# Fitting a helical minibinder to an acidic surface

How does a small protein hold on to a surface crowded with aspartate and glutamate, with a few aromatic rings among them? Carboxylates offer salt bridges, but forming one means giving up some of the water around both charges. This is the problem posed by our target, a ribbon-helix-helix protein of the CopG family from Eubacteriales.

Target sequence: MKFDQEQQKEIETIKERNIKIKLSDADCERISKLAGKSGLSVGELLENFIGDLVGGTYSNGSDERDRAEQWYERCWFSWMNEDTLLHYLLDWGHDVDDFLTAVDEKEYYEVNPQDFTEEVEKLEEGEKLWFIDEIEEITKPYLEKNSDANLMEEIEKCRKWLKELNLMLGNEDYTQTI

Starting binder: GSAELRREMRKLRKLMRYLMRQGFSLDDVEEIALEAVSKVKDEALREFLSFFVKRRIKILKIREAAQ

Here is the predicted structure of the unmutated complex.
Amino acid sequence: MKFDQEQQKEIETIKERNIKIKLSDADCERISKLAGKSGLSVGELLENFIGDLVGGTYSNGSDERDRAEQWYERCWFSWMNEDTLLHYLLDWGHDVDDFLTAVDEKEYYEVNPQDFTEEVEKLEEGEKLWFIDEIEEITKPYLEKNSDANLMEEIEKCRKWLKELNLMLGNEDYTQTI
Amino acid sequence: GSAELRREMRKLRKLMRYLMRQGFSLDDVEEIALEAVSKVKDEALREFLSFFVKRRIKILKIREAAQ
Repeated sequence: MKFDQEQQKEIETIKERNIKIKLSDADCERISKLAGKSGLSVGELLENFIGDLVGGTYSNGSDERDRAEQWYERCWFSWMNEDTLLHYLLDWGHDVDDFLTAVDEKEYYEVNPQDFTEEVEKLEEGEKLWFIDEIEEITKPYLEKNSDANLMEEIEKCRKWLKELNLMLGNEDYTQTI
Repeated sequence: GSAELRREMRKLRKLMRYLMRQGFSLDDVEEIALEAVSKVKDEALREFLSFFVKRRIKILKIREAAQ
């Protein structure tokens, strides 16, 4: 019952998305022929593959998902960026937007400490502003393993990733506030 | 940091993010979020969450204006 309601809510969000890909003329023809042999548009073929790759709306079944995952795991890029903050946040299940919200607050604080006077006055001994605590707590395991990482550069990779996600979702304007 | 405070902030962030994805203006997002905050019974928590919402909207407006 509850699970079926969540699936229905997902289906209701299905709409055309804008994704740019670079293909040679030859590959345009090849992928179109592959899709056409099954009576699909290229978009429909890709929707099915994405469904199998991520276990989403258009998934064809557990066997198909297993094979798509095997494809992904054999690709060199699936392990190439394991030392990035973005990989760590996603792999450990941290919400990237929530993390970046704390970073935004810290950056604002650094420029506008006067806006935080009341909050600072209410801090108990040894207590830190919430966004400082949150950033340190979340990043500590990552920095212990990646002591040479440039955290600012890694944060920018997270911002780029979130911006690209929000562009695909159609929320372009608020993603640029970071 | 109180675990309750962090949990309530996460709920507000999720609400605000949802509203923004639905296309509400930042002013509308602020109004709706502050209405949700007004229902919080603990006065100290309510005050903090109100400041959190207002500051988040201010930051978003500054970033939007800079694009």

Every structure and every change in binding described here is computed, and none has been measured. The binder has 67 residues and meets the target mainly through helices 1 and 3. Every residue mentioned with a number above 67 belongs to the target. Each variant is built on and compared with the current lead, initially the starting binder.

## L5K

Is the effect of L5K on affinity positive, negative, or null? Positive, the prediction says.

L5, on helix 1, has no stable partner, whereas lysine just reaches the target's E127. Nearby, the binder's R10 gains a salt bridge to E134, although R55 loses one to E105. With so faint a direct contact, the benefit may come from adding positive charge near an acidic surface. This variant becomes the current lead.

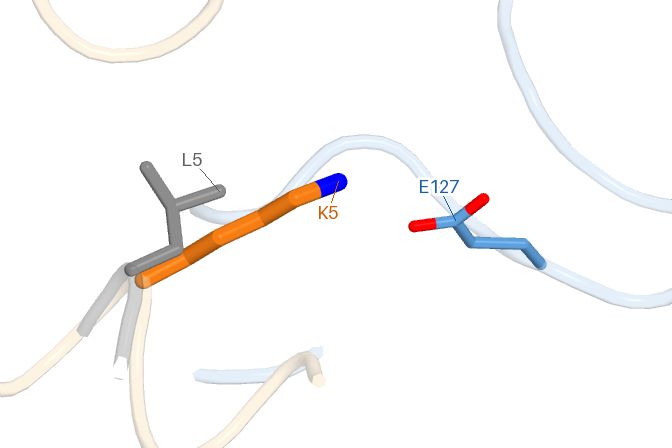
L5K beside the target's E127, with the old side chain gray, the new one orange and the target residue blue. The close-ups each come from a single predicted structure, whose polar contacts are dashed; a bond that most other predictions lack is treated as absent in the text.

## E47I + K58R + I62M + Q67S

Does E47I + K58R + I62M + Q67S leave binding unchanged? No, predicted binding goes down.

On helix 3, I47 gives up the salt bridge to the target's K122, and M62 only grazes Y108, where isoleucine rests against both Y108 and I178. R58 keeps lysine's contacts, while S67, at the chain's end, loses a faint touch on D173. The losses at 47 and 62 are plausible causes, but neither is isolated. None of these swaps is kept.

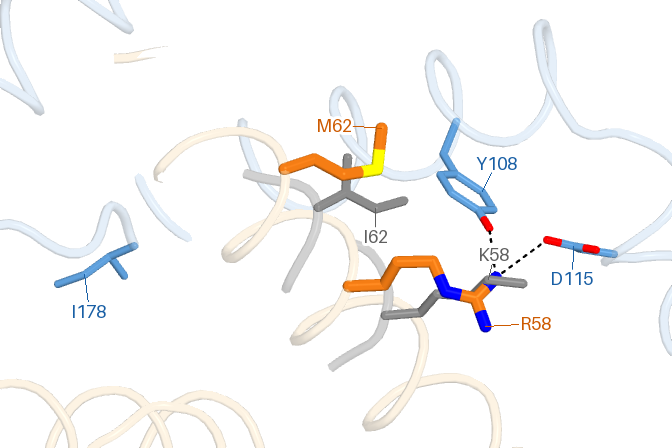
K58R and I62M with the target's Y108, D115 and I178.

## F52R

Would you say F52R pushes the binder's affinity up or down? Down, and steeply, in the model.

F52, on helix 3, lies against the target's W130. With arginine there, no reliable bound arrangement emerges, so we have no new contacts to inspect. Trading an aromatic ring for a charge seems costly among these particular neighbours. The current lead stands.

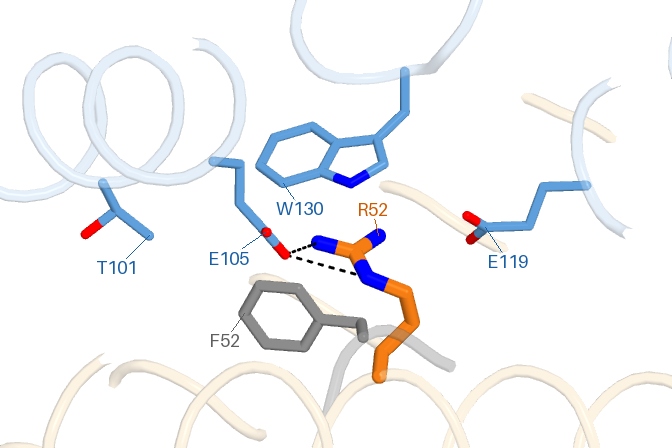
F52R with the target's T101, E105, E119 and W130.

## K58F

Is K58F harmful or helpful? Very harmful to predicted binding, apparently.

K58, on helix 3, rests on the target's Y108, hydrogen-bonds to it and forms a salt bridge with D115. Phenylalanine can supply neither polar interaction, which may be why the variant cannot be placed on the target with confidence. Lysine stays.

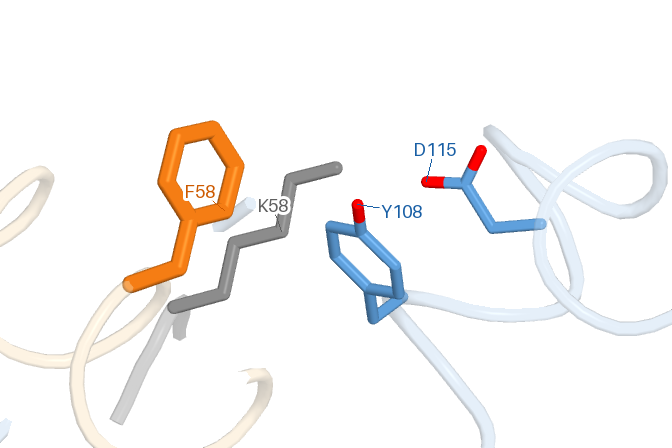
K58F with the target's Y108 and D115.

## R21K

Is binding to the target preserved in the R21K variant? Yes, it is predicted to be essentially preserved.

R21, on helix 1, touches the target's loop residues N171 and Y174, while the shorter lysine reaches only N171. The contact with Y174 therefore looks dispensable here. The current lead keeps arginine.

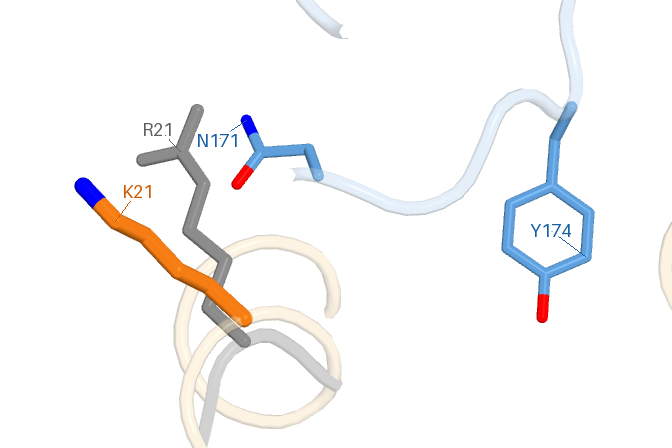
R21K with the target's N171 and Y174.

## R10Y + R21D + F48Y + I59V

Is the effect of R10Y + R21D + F48Y + I59V positive, negative, or null? Strongly negative for computed affinity.

In the current lead, R10 pairs with the target's E134, R21 meets N171 and Y174, F48 sits against W130, and I59 against E105 and Y108. The variant yields no trustworthy complex. Aspartate brings negative charge toward an acidic target, Y48 adds a hydroxyl to an aromatic contact, and valine shortens a packing side chain. Any of these could contribute, and the set is dropped.

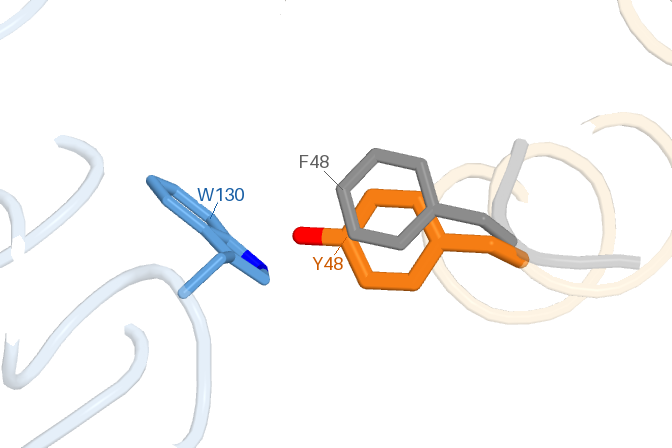
F48Y beside the target's W130, with the variant laid onto the earlier design's pose.

## R10Y

Does R10Y alone leave binding unchanged? Yes, modelled binding is about the same.

This helix 1 position loses its salt bridge to the target's E134, but tyrosine hydrogen-bonds to that glutamate and lies against it and D98. The exchange seems even, so the previous collapse probably needs at least one of the other swaps. R10 stays.

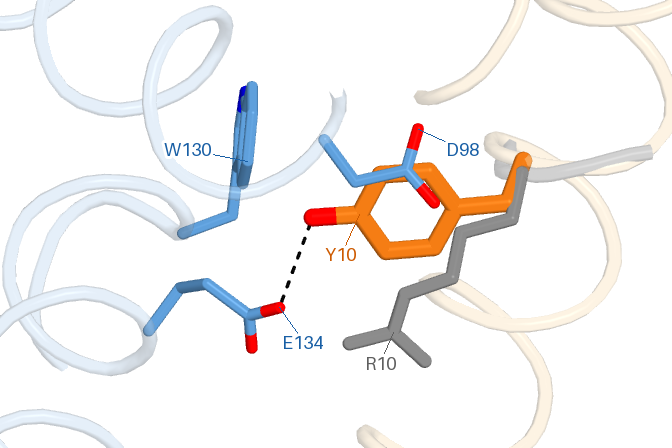
R10Y with the target's D98, W130 and E134.

## R6K + E47Y + R55P + R63P

Which way do you think R6K + E47Y + R55P + R63P pushes affinity? Far down, by prediction.

Beforehand, R6 pairs with the target's D133, E134 and E137, E47 with K122, R55 with E119, and R63 with D104. Afterward, the binder's placement is too uncertain to read. Proline lacks the backbone hydrogen that a helix needs, so placing two in helix 3 is a likely cause, though the swaps are not separated. All are discarded.

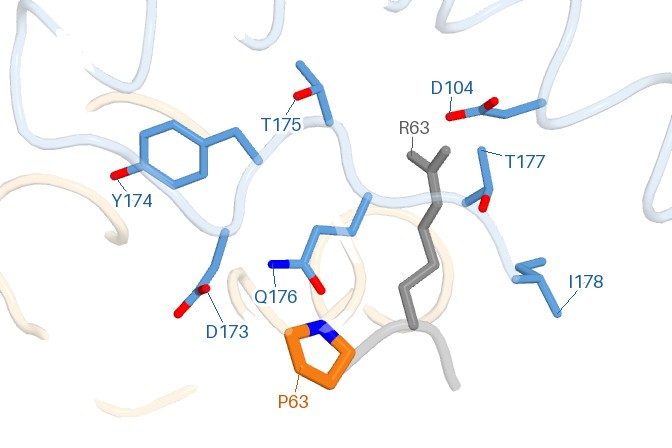
R63P, laid onto the earlier design's pose, with the target's D104 and D173 through I178.

## R13L

Is R13L harmful or helpful? Helpful, apparently, with a large gain in predicted binding.

R13, on helix 1, forms salt bridges with the target's D97 and D98 and a hydrogen bond with T101. Leucine simply rests against T101. However, the binder's R17, one turn along, now pairs with D98 and hydrogen-bonds to T101 and the backbone of D97. Perhaps one arginine serves this patch better than two adjacent ones, while leucine fills the space without burying a charge. This variant becomes the current lead.

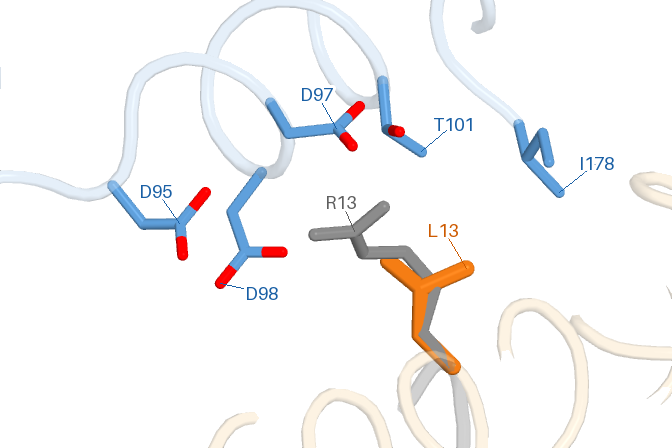
R13L with the target's D95, D97, D98, T101 and I178.

## F52R with L13 in place

Is binding preserved when F52R is made in this new lead? No, predicted binding is greatly reduced.

This time we can see a complex. Arginine keeps phenylalanine's contact with the target's W130 and adds a salt bridge to E119, so its own contacts do not explain the drop. One possibility is competition with the binder's R55, which already pairs with E119. The swap is set aside.

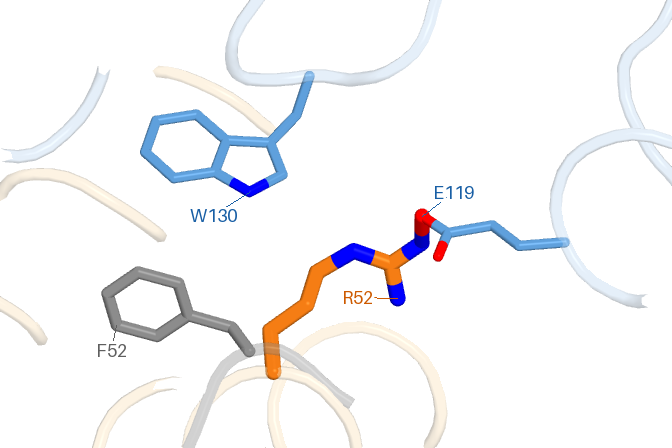
F52R with the target's E119 and W130.

## F52R + R55I + R63K + Q67R

Is the effect of F52R + R55I + R63K + Q67R on affinity positive, negative, or null? Positive, as computed.

R52 still lies on the target's W130 and pairs with both E105 and E119. I55 gives up the salt bridge to E119 and a hydrogen bond to D115's backbone, but stays against E105, Y108 and F116. K63 retains the bridge to D104 and hydrogen-bonds to the backbone of Y174 and Q176. Where Q67 only brushes Q176, R67 pairs with E172, bonds to D173's backbone and rests on Y174.

Removing the charge at 55 may make room for one at 52, or gains along the target's loop may outweigh a penalty. No swap can claim the credit alone, and all four enter the current lead.

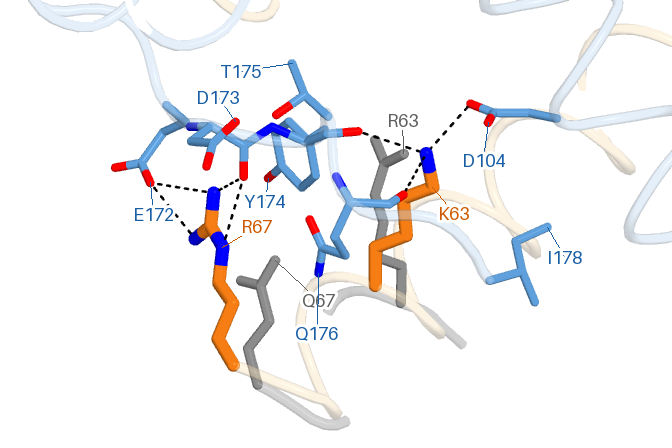
R63K and Q67R with the target's D104, E172 through Q176, and I178.

## E64Q

Does E64Q leave binding unchanged? Yes, the prediction hardly moves.

E64, on helix 3, skims the target's Y174, and glutamine forms a hydrogen bond with it. That bond may merely replace one with water. The swap is not kept.

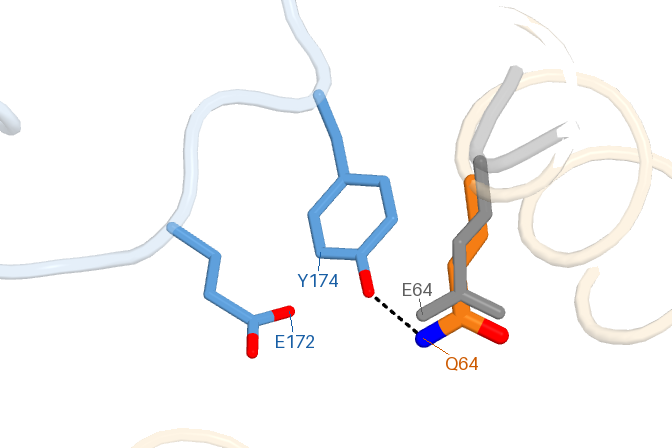
E64Q with the target's E172 and Y174.

## R10K

In your view, does R10K push affinity up or down? Neither direction, it seems from the model.

The salt bridge moves from the target's E134 to D98, with small rearrangements elsewhere on helix 1. Since tyrosine is also tolerated, position 10 appears to accept several ways of meeting these acids. The current lead is unchanged.

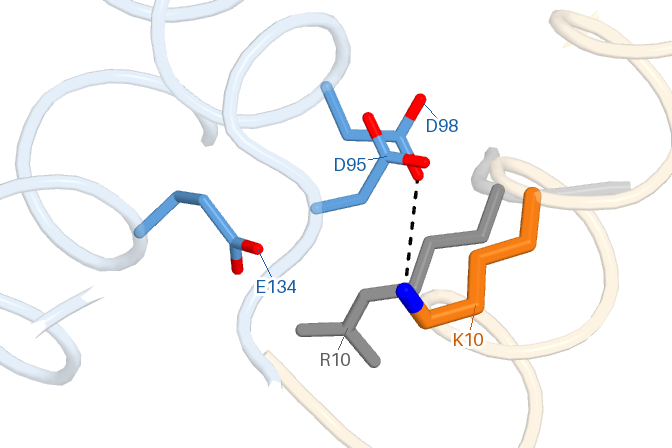
R10K with the target's D95, D98 and E134.

## M20L

Is M20L harmful or helpful? Neither, apparently, for predicted binding.

M20, on helix 1, lies against the target's Y174, which leucine scarcely reaches. As with R21K, loosening this helix's contact with the ring seems to cost little. Methionine stays.

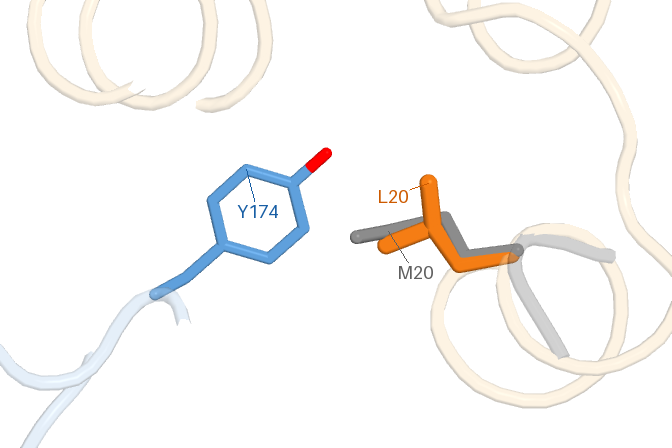
M20L with the target's Y174.

## L13I + M20Q + F51L + R52Y

Is binding preserved in the L13I + M20Q + F51L + R52Y variant? No, it is predicted to fall sharply.

Residue 13 shifts from the target's D98 and T101 to W130, and Q20 loses Y174. On helix 3, L51 keeps E119 but loses F116. Y52 still touches W130 and hydrogen-bonds to E105, but the salt bridges to E105 and E119 are gone. Lost packing and lost charge pairing may both matter, in unknown shares. The set is dropped.

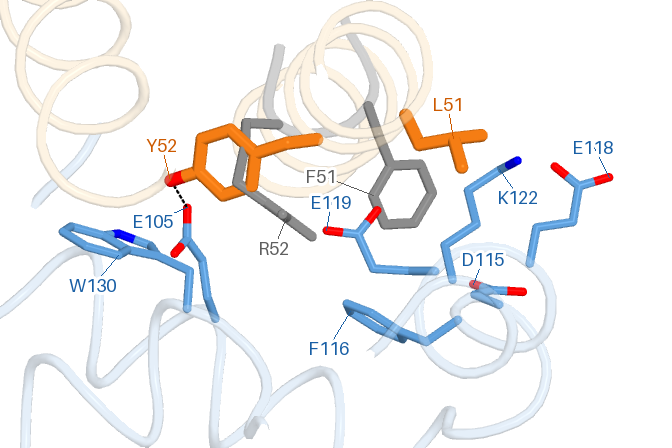
R52Y and F51L with the target's E105, D115, F116, E118, E119, K122 and W130.

## R67K

Is the effect of R67K on affinity positive, negative, or null? Roughly null, the model says.

Lysine keeps the salt bridge to the target's E172 and the hydrogen bond to D173's backbone, losing only the contact with Y174. Either positive side chain seems to serve, and arginine is retained.

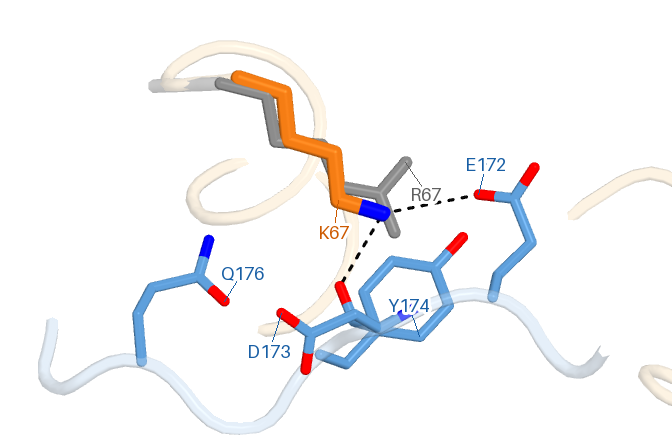
R67K with the target's E172, D173, Y174 and Q176.

## What this target wants from a binder

The best design overall carries L5K + R13L + F52R + R55I + R63K + Q67R. Its interface is modelled with confidence, and its predicted binding is far better than the starting binder's.

Final sequence: GSAEKRREMRKLLKLMRYLMRQGFSLDDVEEIALEAVSKVKDEALREFLSFRVKIRIKILKIKEAAR

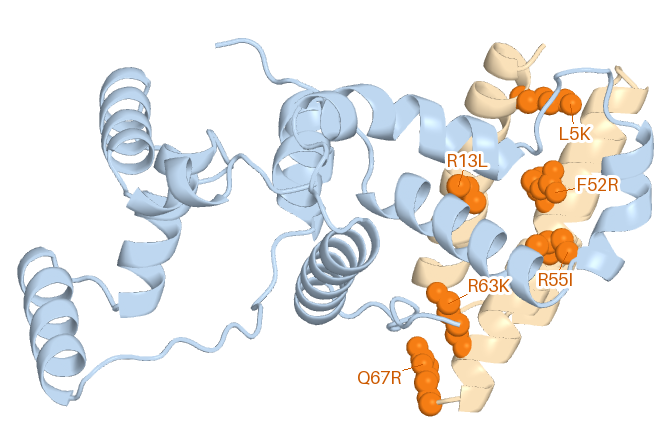
The whole final complex, with the target pale blue, the binder pale orange and side chains that differ from the start as orange spheres.

The predictions favor positive side chains matched to the target's acids: K5 at E127, R17 at D97 and D98, and K58 at D115. They also favor leucine at 13, against T101. The modelled nonpolar contacts put M9 and F48 on W130, F51 and I55 on F116, and I55, I59 and I62 on Y108.

Arginine at 52 is favored only in company, here with I55, K63 and R67. Positions 10, 20, 21, 64 and 67 tolerate the single swaps tried. The predictions argue against phenylalanine at 58, against arginines at both 52 and 55 and, less directly, against prolines in helix 3. Even on so acidic a surface, they favor well-spaced positive charges with nonpolar packing between them.